Researcher: A tyrosine flanked by charged side chains sits on a helix of MntR, a bacterial transcriptional regulator, and a nanobody is modelled against it.

The target sequence is MEKTVPLSENIEDYLETILALQTQNTVARSKDIAEKLDIKRGSVTGMLKKLAARKLINYEPYGYVTLTPEGEKIAKKIEYRHMVLKDFLFRILEVDEARADETACRMEHAMDSQSFKKFVAFIATLDACPYRKQGID

The starting nanobody is QVQLQESGGGLVQAGGSLRLSCAASGSISSFSLMGWYRQAPGKQREFVAISASRLLKYAGSVKGRFTISRDNAKNTVYLQMNSLEPEDTAVYYCNVVTEDDEYWGQGTQVTVSA

In silico complex, binder last:
Amino acid sequence: MEKTVPLSENIEDYLETILALQTQNTVARSKDIAEKLDIKRGSVTGMLKKLAARKLINYEPYGYVTLTPEGEKIAKKIEYRHMVLKDFLFRILEVDEARADETACRMEHAMDSQSFKKFVAFIATLDACPYRKQGID
Amino acid sequence: QVQLQESGGGLVQAGGSLRLSCAASGSISSFSLMGWYRQAPGKQREFVAISASRLLKYAGSVKGRFTISRDNAKNTVYLQMNSLEPEDTAVYYCNVVTEDDEYWGQGTQVTVSA
């Protein structure tokens, strides 16, 4: 068992959310995390303690949260997956932007790494393919 | 396996412009995240801008002044920096994220004098 064990979907959602809040506000706050994830504050506090114990976040006084370098690396991988899936849904499948964003959030955890790489390779061929529907209104 | 080469940094007066370039060697997908982070002295590295295919994101502090663009044929990402302020002084790092790994350039210094 020398390969990296995948993080739980719940952990990945937290790290991605913290990254997004840091991008908007420089720091994330536990209140904003709870609101963005639509969950109870008590659950957020418990998970933040777990993430801090795993050295994925810095859990500061007054509920301030920042990512560690390791936490940021994981969050950015999930952000990468989110942006790939959102681009596919919005641009290629022409799903409206809000629905594409929400759907991408649900999909980004579903594929293992090998499957995701095959998916990326496939959608890249669609960009090269003349049949791709760039003009669909 | 991916190596990043930044260029375009330098010294500029406030209100001026610079354009940074980052060329990636090796095979990367047009769907890879390519972008820019910066680190001012004594501060943590912070996000500036990213591009994935045709989606773009900017830090609030640079939105409207900086423009990220990408040439997938050259595996190169650009950062056009306009209306530069002394607070933009930092080492700017190119960053690429793929499913397998994350890559960083060595950085290019941008110094904005008052």

How do they meet?

Modeller: Every structure and change in binding here is a computed prediction, with nothing measured at the bench. Numbering runs sequentially along each chain, without an antibody scheme. That tyrosine, target Y80, lies against binder L33, V97 and E99. Binder F31 covers a nonpolar patch nearby, CDR2 gathers around target M83, and the acidic CDR3 faces target K76, K77, R81 and K117.

Researcher: The first round combines L33K in CDR1 with V97I and D101Y in CDR3. Does binding go down?

Modeller: Yes, predicted binding falls sharply. Binder L33 originally rests on target E79, Y80 and M83, V97 on K76 and Y80, and D101 has no steady partner. The variant has no reliable placement. Burying a lysine charge could be costly, but the replacements cannot be separated.

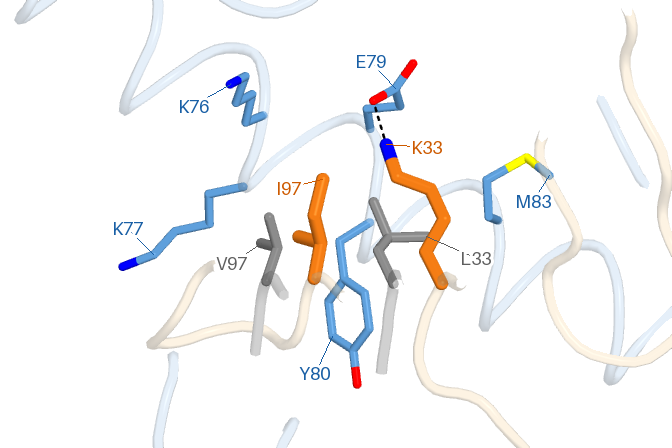
Binder L33K and V97I near target K76, E79, Y80 and M83, with old side chains gray, new ones orange and target residues blue. Each close-up shows one of several predicted models, with close polar atoms joined by dashes; the text counts only contacts that most of the models share.

Researcher: Do F31K, K57G and V97N, one in each CDR, make a better or a worse binder?

Modeller: A far worse one, as predicted, with no trustworthy pose. Binder F31 starts on target V84, V120, I123 and A124, an unwelcoming surface for a charge. Glycine cannot supply binder K57's salt bridge to target E79, and asparagine puts a polar group beside target Y80. Any of these might contribute.

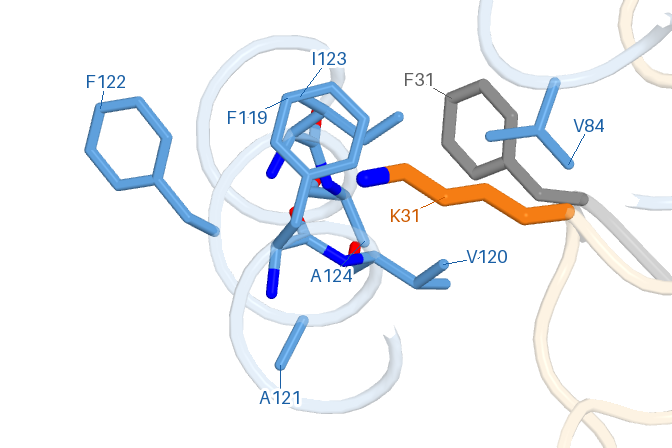
Binder F31K near target V84, V120, I123 and A124, with the variant laid onto the earlier pose.

Researcher: Could S32G in CDR1 cost the binder some grip?

Modeller: No, the predicted grip stays about as before. Serine and glycine alike only graze target Y80, and losing binder S53's hydrogen bond to target D87 has no evident cost. The starting sequence remains the working design.

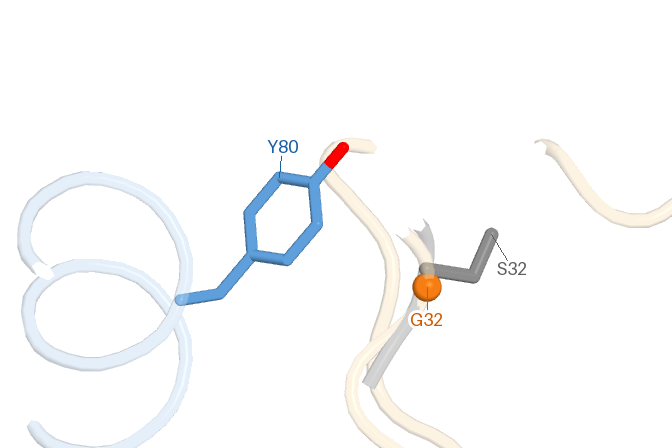
Binder S32G beside target Y80.

Researcher: After R54W in CDR2, does binding drop?

Modeller: Yes, it is predicted to drop. Binder R54 lies against target R91, positive beside positive. Tryptophan removes that pairing and rests on target D87, hydrogen bonding to it. However, binder S53 loses its own bond to D87, and binder E99 trades salt bridges with target K77 and R81 for a backbone bond to Y80. Those losses may outweigh the relief.

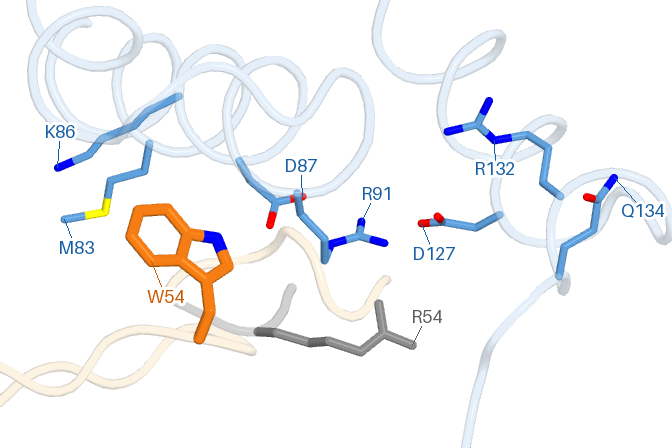
Binder R54W near target M83, K86, D87 and R91.

Researcher: Is the binder better or worse with S32V in CDR1 and K57V in CDR2?

Modeller: Much worse in the prediction, and it cannot be placed with confidence. Valine cannot reproduce binder K57's salt bridge to target E79 and may fall short of M83. That loss is a plausible cause, though a branched residue at binder position 32, beside target Y80, could also interfere.

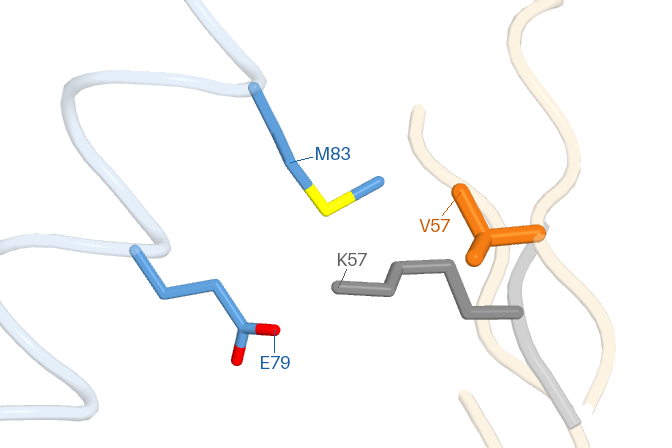
Binder K57V beside target E79 and M83.

Researcher: Might N95T in CDR3 loosen the grip?

Modeller: No, the modelled grip is similar, and the working design keeps N95. That asparagine hydrogen bonds to target K76, while threonine finds no lasting partner. Other contacts shift both ways, including a new bond from binder S30 to target D127, which may compensate.

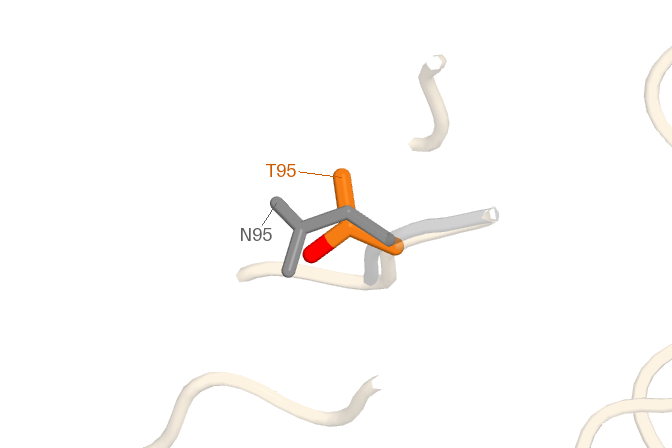
Binder N95T, with the old binder laid onto the new pose and no target residue close enough to draw.

Researcher: Does binding fall with D101E in CDR3?

Modeller: No, computed binding stays level. Neither acid holds a steady contact with the target, so the extra length probably has little to act on. The replacement is not kept.

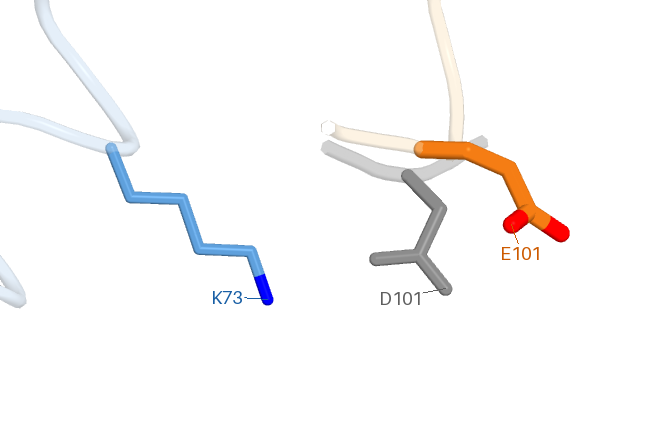
Binder D101E with target K73.

Researcher: Does T98P in CDR3 improve or worsen the binder?

Modeller: It is predicted to worsen it greatly, so T98 stays. The threonine only skims target Y80, yet with proline the binder finds no convincing placement. So light a contact does not explain the loss. Proline restricts the backbone and removes its amide hydrogen, which may distort the loop carrying binder V97, E99 and D100.

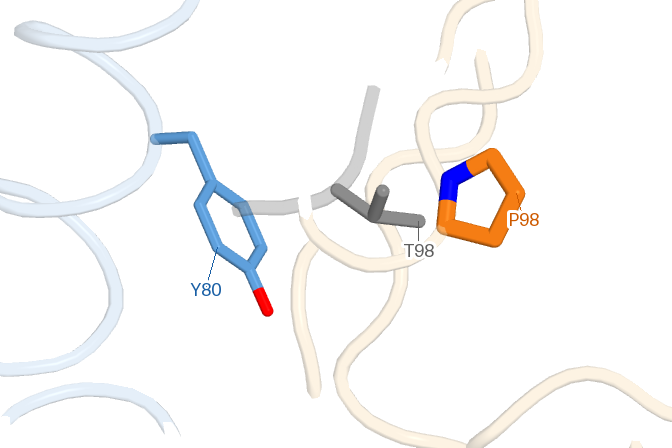
Binder T98P beside target Y80.

Researcher: Could K57R in CDR2 and D100Y in CDR3 weaken the hold?

Modeller: Yes, the predicted hold weakens. Arginine preserves the lysine's contacts with target E79 and M83. Tyrosine still leans on target K117 but gives up the aspartate's salt bridge, and binder E99 loses its bridge to target K77. Weaker charge pairing is a reasonable suspect, although neither replacement appears alone.

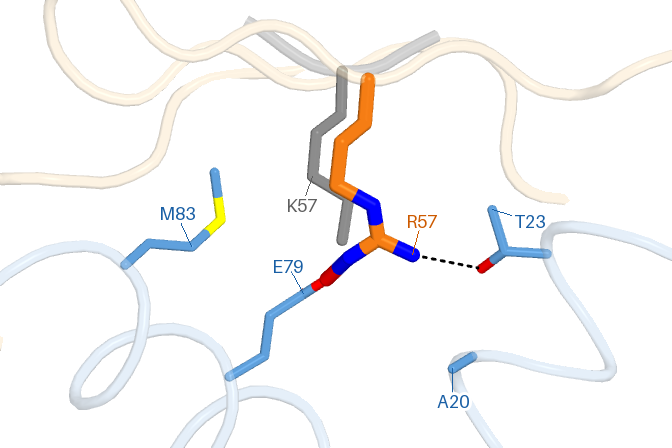
Binder K57R near target A20, T23, E79 and M83.

Researcher: After V97D and E99D, both in CDR3, does binding go down?

Modeller: Yes, computed binding drops steeply, leaving no dependable pose. Binder V97's packing on target K76 and Y80 gives way to an acid that target E79 might repel. Shortening binder E99 could also pull it away from target K77 and R81. This round cannot distinguish the two.

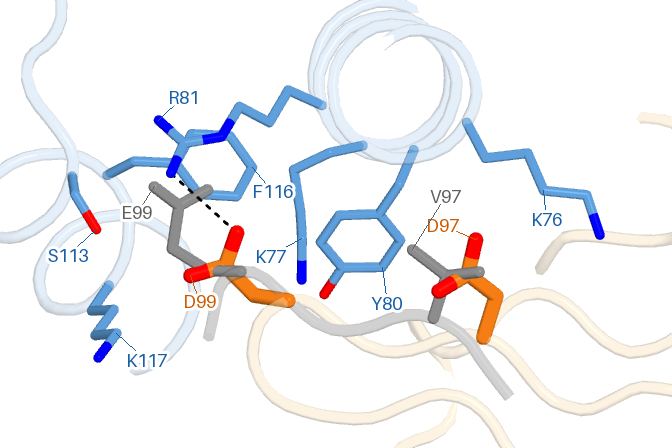
Binder V97D and E99D near target K76, K77, Y80, R81 and K117.

Researcher: With F31L in CDR1 and R54I in CDR2, is this a better or a worse binder?

Modeller: A better one, by prediction, and both enter the working design. Leucine retains target V120 and I123 but leaves V84 and A124. Isoleucine packs against target F90 and R91 without the arginine's like charge, and binder L55 also reaches F90. Replacing repulsion with nonpolar contact may explain the gain, but the credit belongs to the pair.

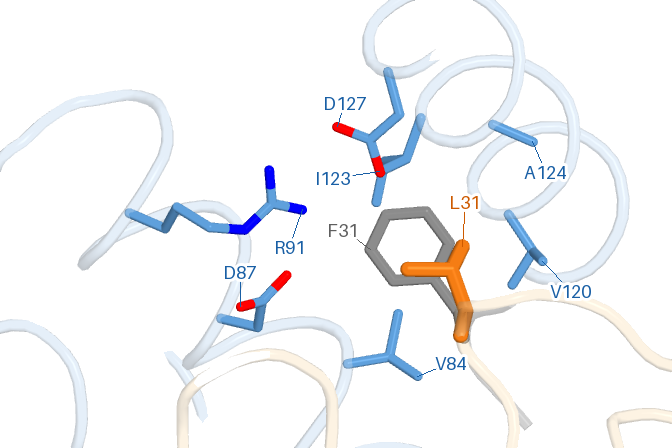
Binder F31L near target V84, V120, I123 and A124.

Researcher: Could V97R in CDR3 cost some grip?

Modeller: No, the modelled grip tightens, and the replacement is carried forward. The valine it replaces touches only target Y80. Arginine forms a salt bridge with target E79, lies along K76 and hydrogen bonds to its backbone. Its reach and charge apparently outweigh sitting near a lysine.

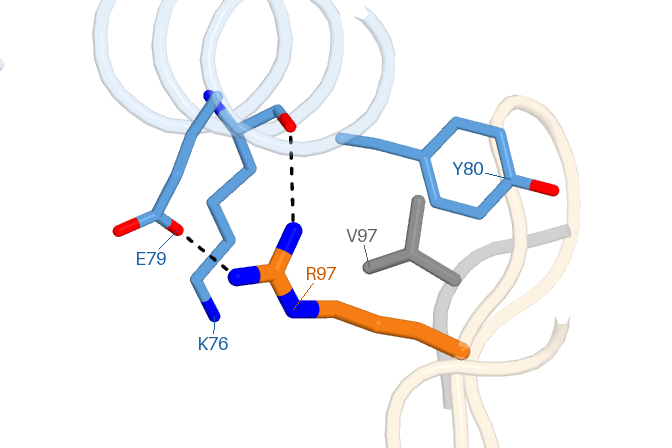
Binder V97R among target K76, E79 and Y80.

Researcher: After L33W in CDR1, does binding decline?

Modeller: Yes, it is predicted to decline. Leucine sits on target Y80 and M83, and tryptophan adds E79. Yet amid other shifts, binder S30, I50 and A52 lose their packing on target D127, M83 and D87, respectively. The large ring may displace its neighbours, so L33 stays.

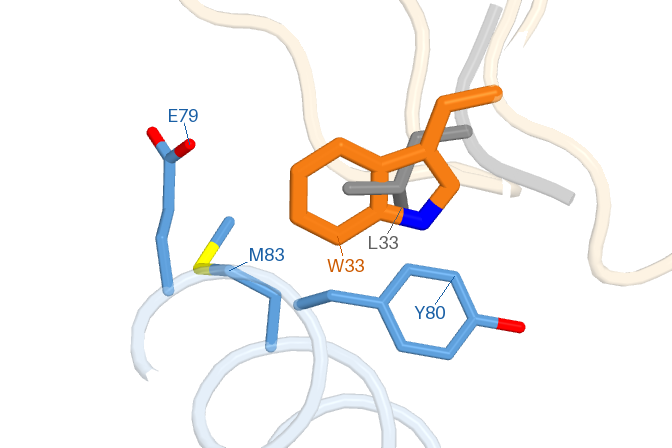
Binder L33W against target E79, Y80 and M83.

Researcher: Does S29T in CDR1, with S53Y and Y58R in CDR2, make the binder better or worse?

Modeller: Better, as computed, and all three join the working design. Threonine settles against target A124, which serine only brushes, and binder L31 gains target V84 and A124. Tyrosine at 53 keeps the packing on target R91 but loses the hydrogen bond. Binder position 58 hardly reaches target T23 either way. Fuller coverage of the nonpolar patch may be the benefit, though no replacement is isolated.

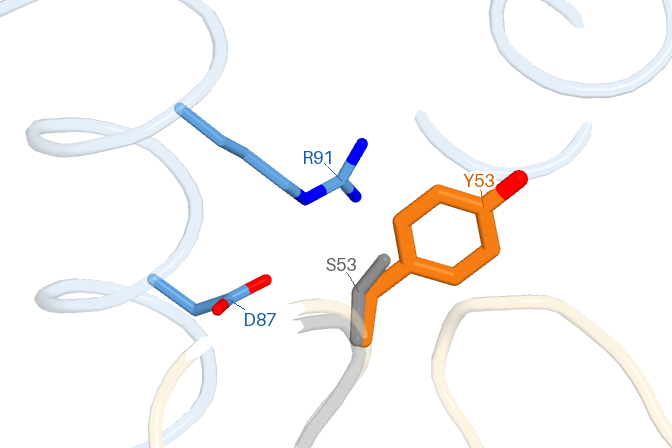
Binder S53Y beside target D87 and R91.

Researcher: Might L31M, Y53I and T98D, one in each CDR, loosen the grip?

Modeller: Yes, the expected grip loosens, so they are dropped. Each new residue keeps its predecessor's partners: 31 the target's nonpolar patch and Y80, 53 target R91, and 98 target Y80. Those contacts do not explain the decline. Elsewhere, binder T29 and S30 lose target A124 and D127, which may matter more than new contacts near the target's C terminus.

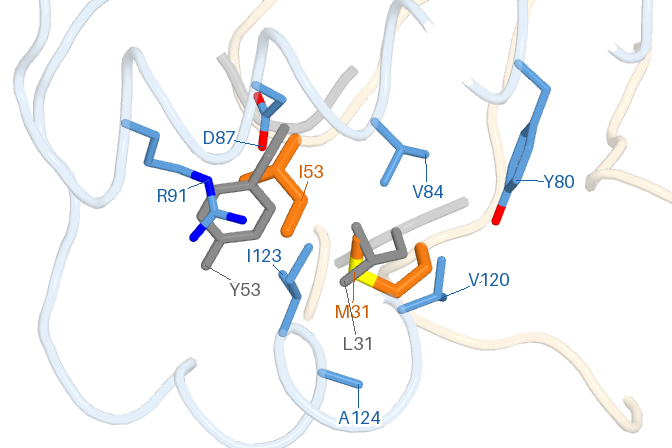
Binder L31M and Y53I near target Y80, V84, R91, V120 and I123.

Researcher: Does binding go down with T29Y and L31I in CDR1 and I54H in CDR2?

Modeller: Yes, predicted binding goes down, and the working design stands. Tyrosine loses threonine's contact with target A124, and isoleucine at 31 leaves A124 too. Histidine keeps target D87 and R91 but misses F90, while binder S30 parts from target D127. Thinner packing in both loops is a likely reason.

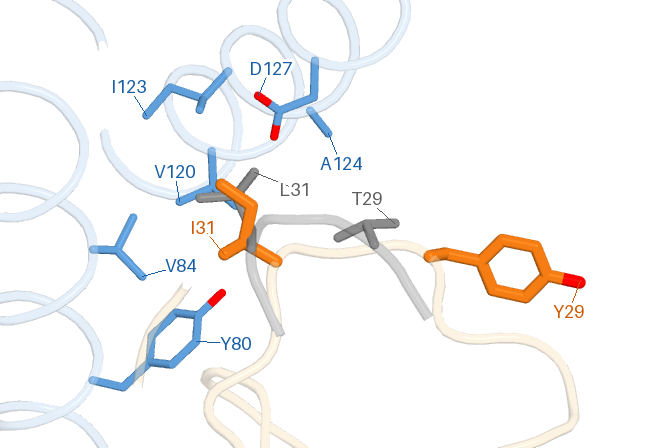
Binder T29Y and L31I near target V84, V120, I123, A124 and D127.

Researcher: Does E99D alone in CDR3 give a better or a worse binder?

Modeller: Neither; it is predicted to stay comparable, and E99 is retained. Aspartate keeps target Y80 and the salt bridge to K117 while giving up K77, R81 and F116, so those contacts seem dispensable here. That casts suspicion on V97D in the earlier pairing, although the surrounding design has since changed.

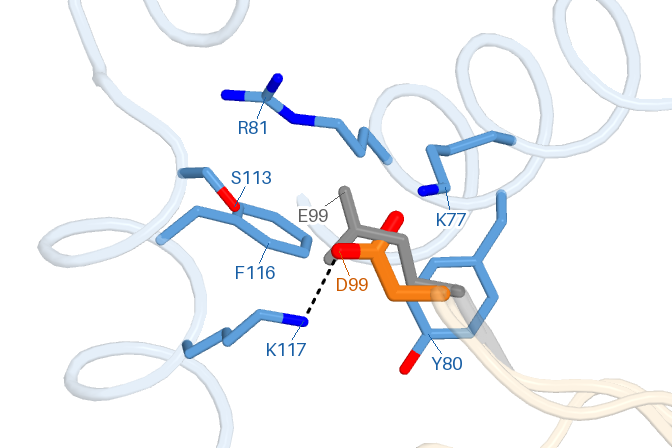
Binder E99D near target K77, Y80, R81, F116 and K117.

Researcher: Which design is best overall?

Modeller: The one carrying S29T, F31L, S53Y, R54I, Y58R and V97R. It is predicted to bind far better than the start, with a confidently modelled interface.

Its sequence is QVQLQESGGGLVQAGGSLRLSCAASGSITSLSLMGWYRQAPGKQREFVAISAYILLKRAGSVKGRFTISRDNAKNTVYLQMNSLEPEDTAVYYCNVRTEDDEYWGQGTQVTVSA

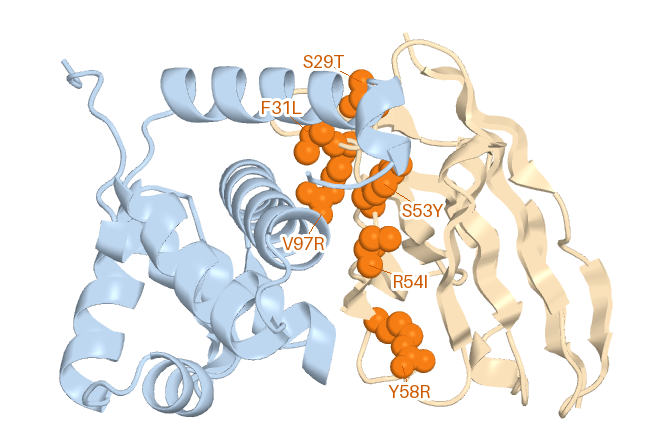
The whole final complex, with the target pale blue, the binder pale orange and side chains that differ from the start as orange spheres.

Researcher: What does this target want from a binder?

Modeller: The predictions favor nonpolar packing framed by matched charges. Binder L31 covers target V84, V120, I123 and A124, with binder T29 alongside and S30 bonding to target D127. Leucine at binder 33 suits target Y80 and M83, while binder Y53 and an uncharged, aliphatic I54 cover target R91 and F90. Long positive side chains at binder 57 and 97 pair with target E79, and acids at 99, 100 and 102 meet the target's basic patch.

They disfavor tryptophan at binder 33 or 54 and proline at 98. Less certainly, because the evidence comes from combined replacements, they argue against lysine at 31 or 33, an acid at 97, and removing the charge at 57 or 100.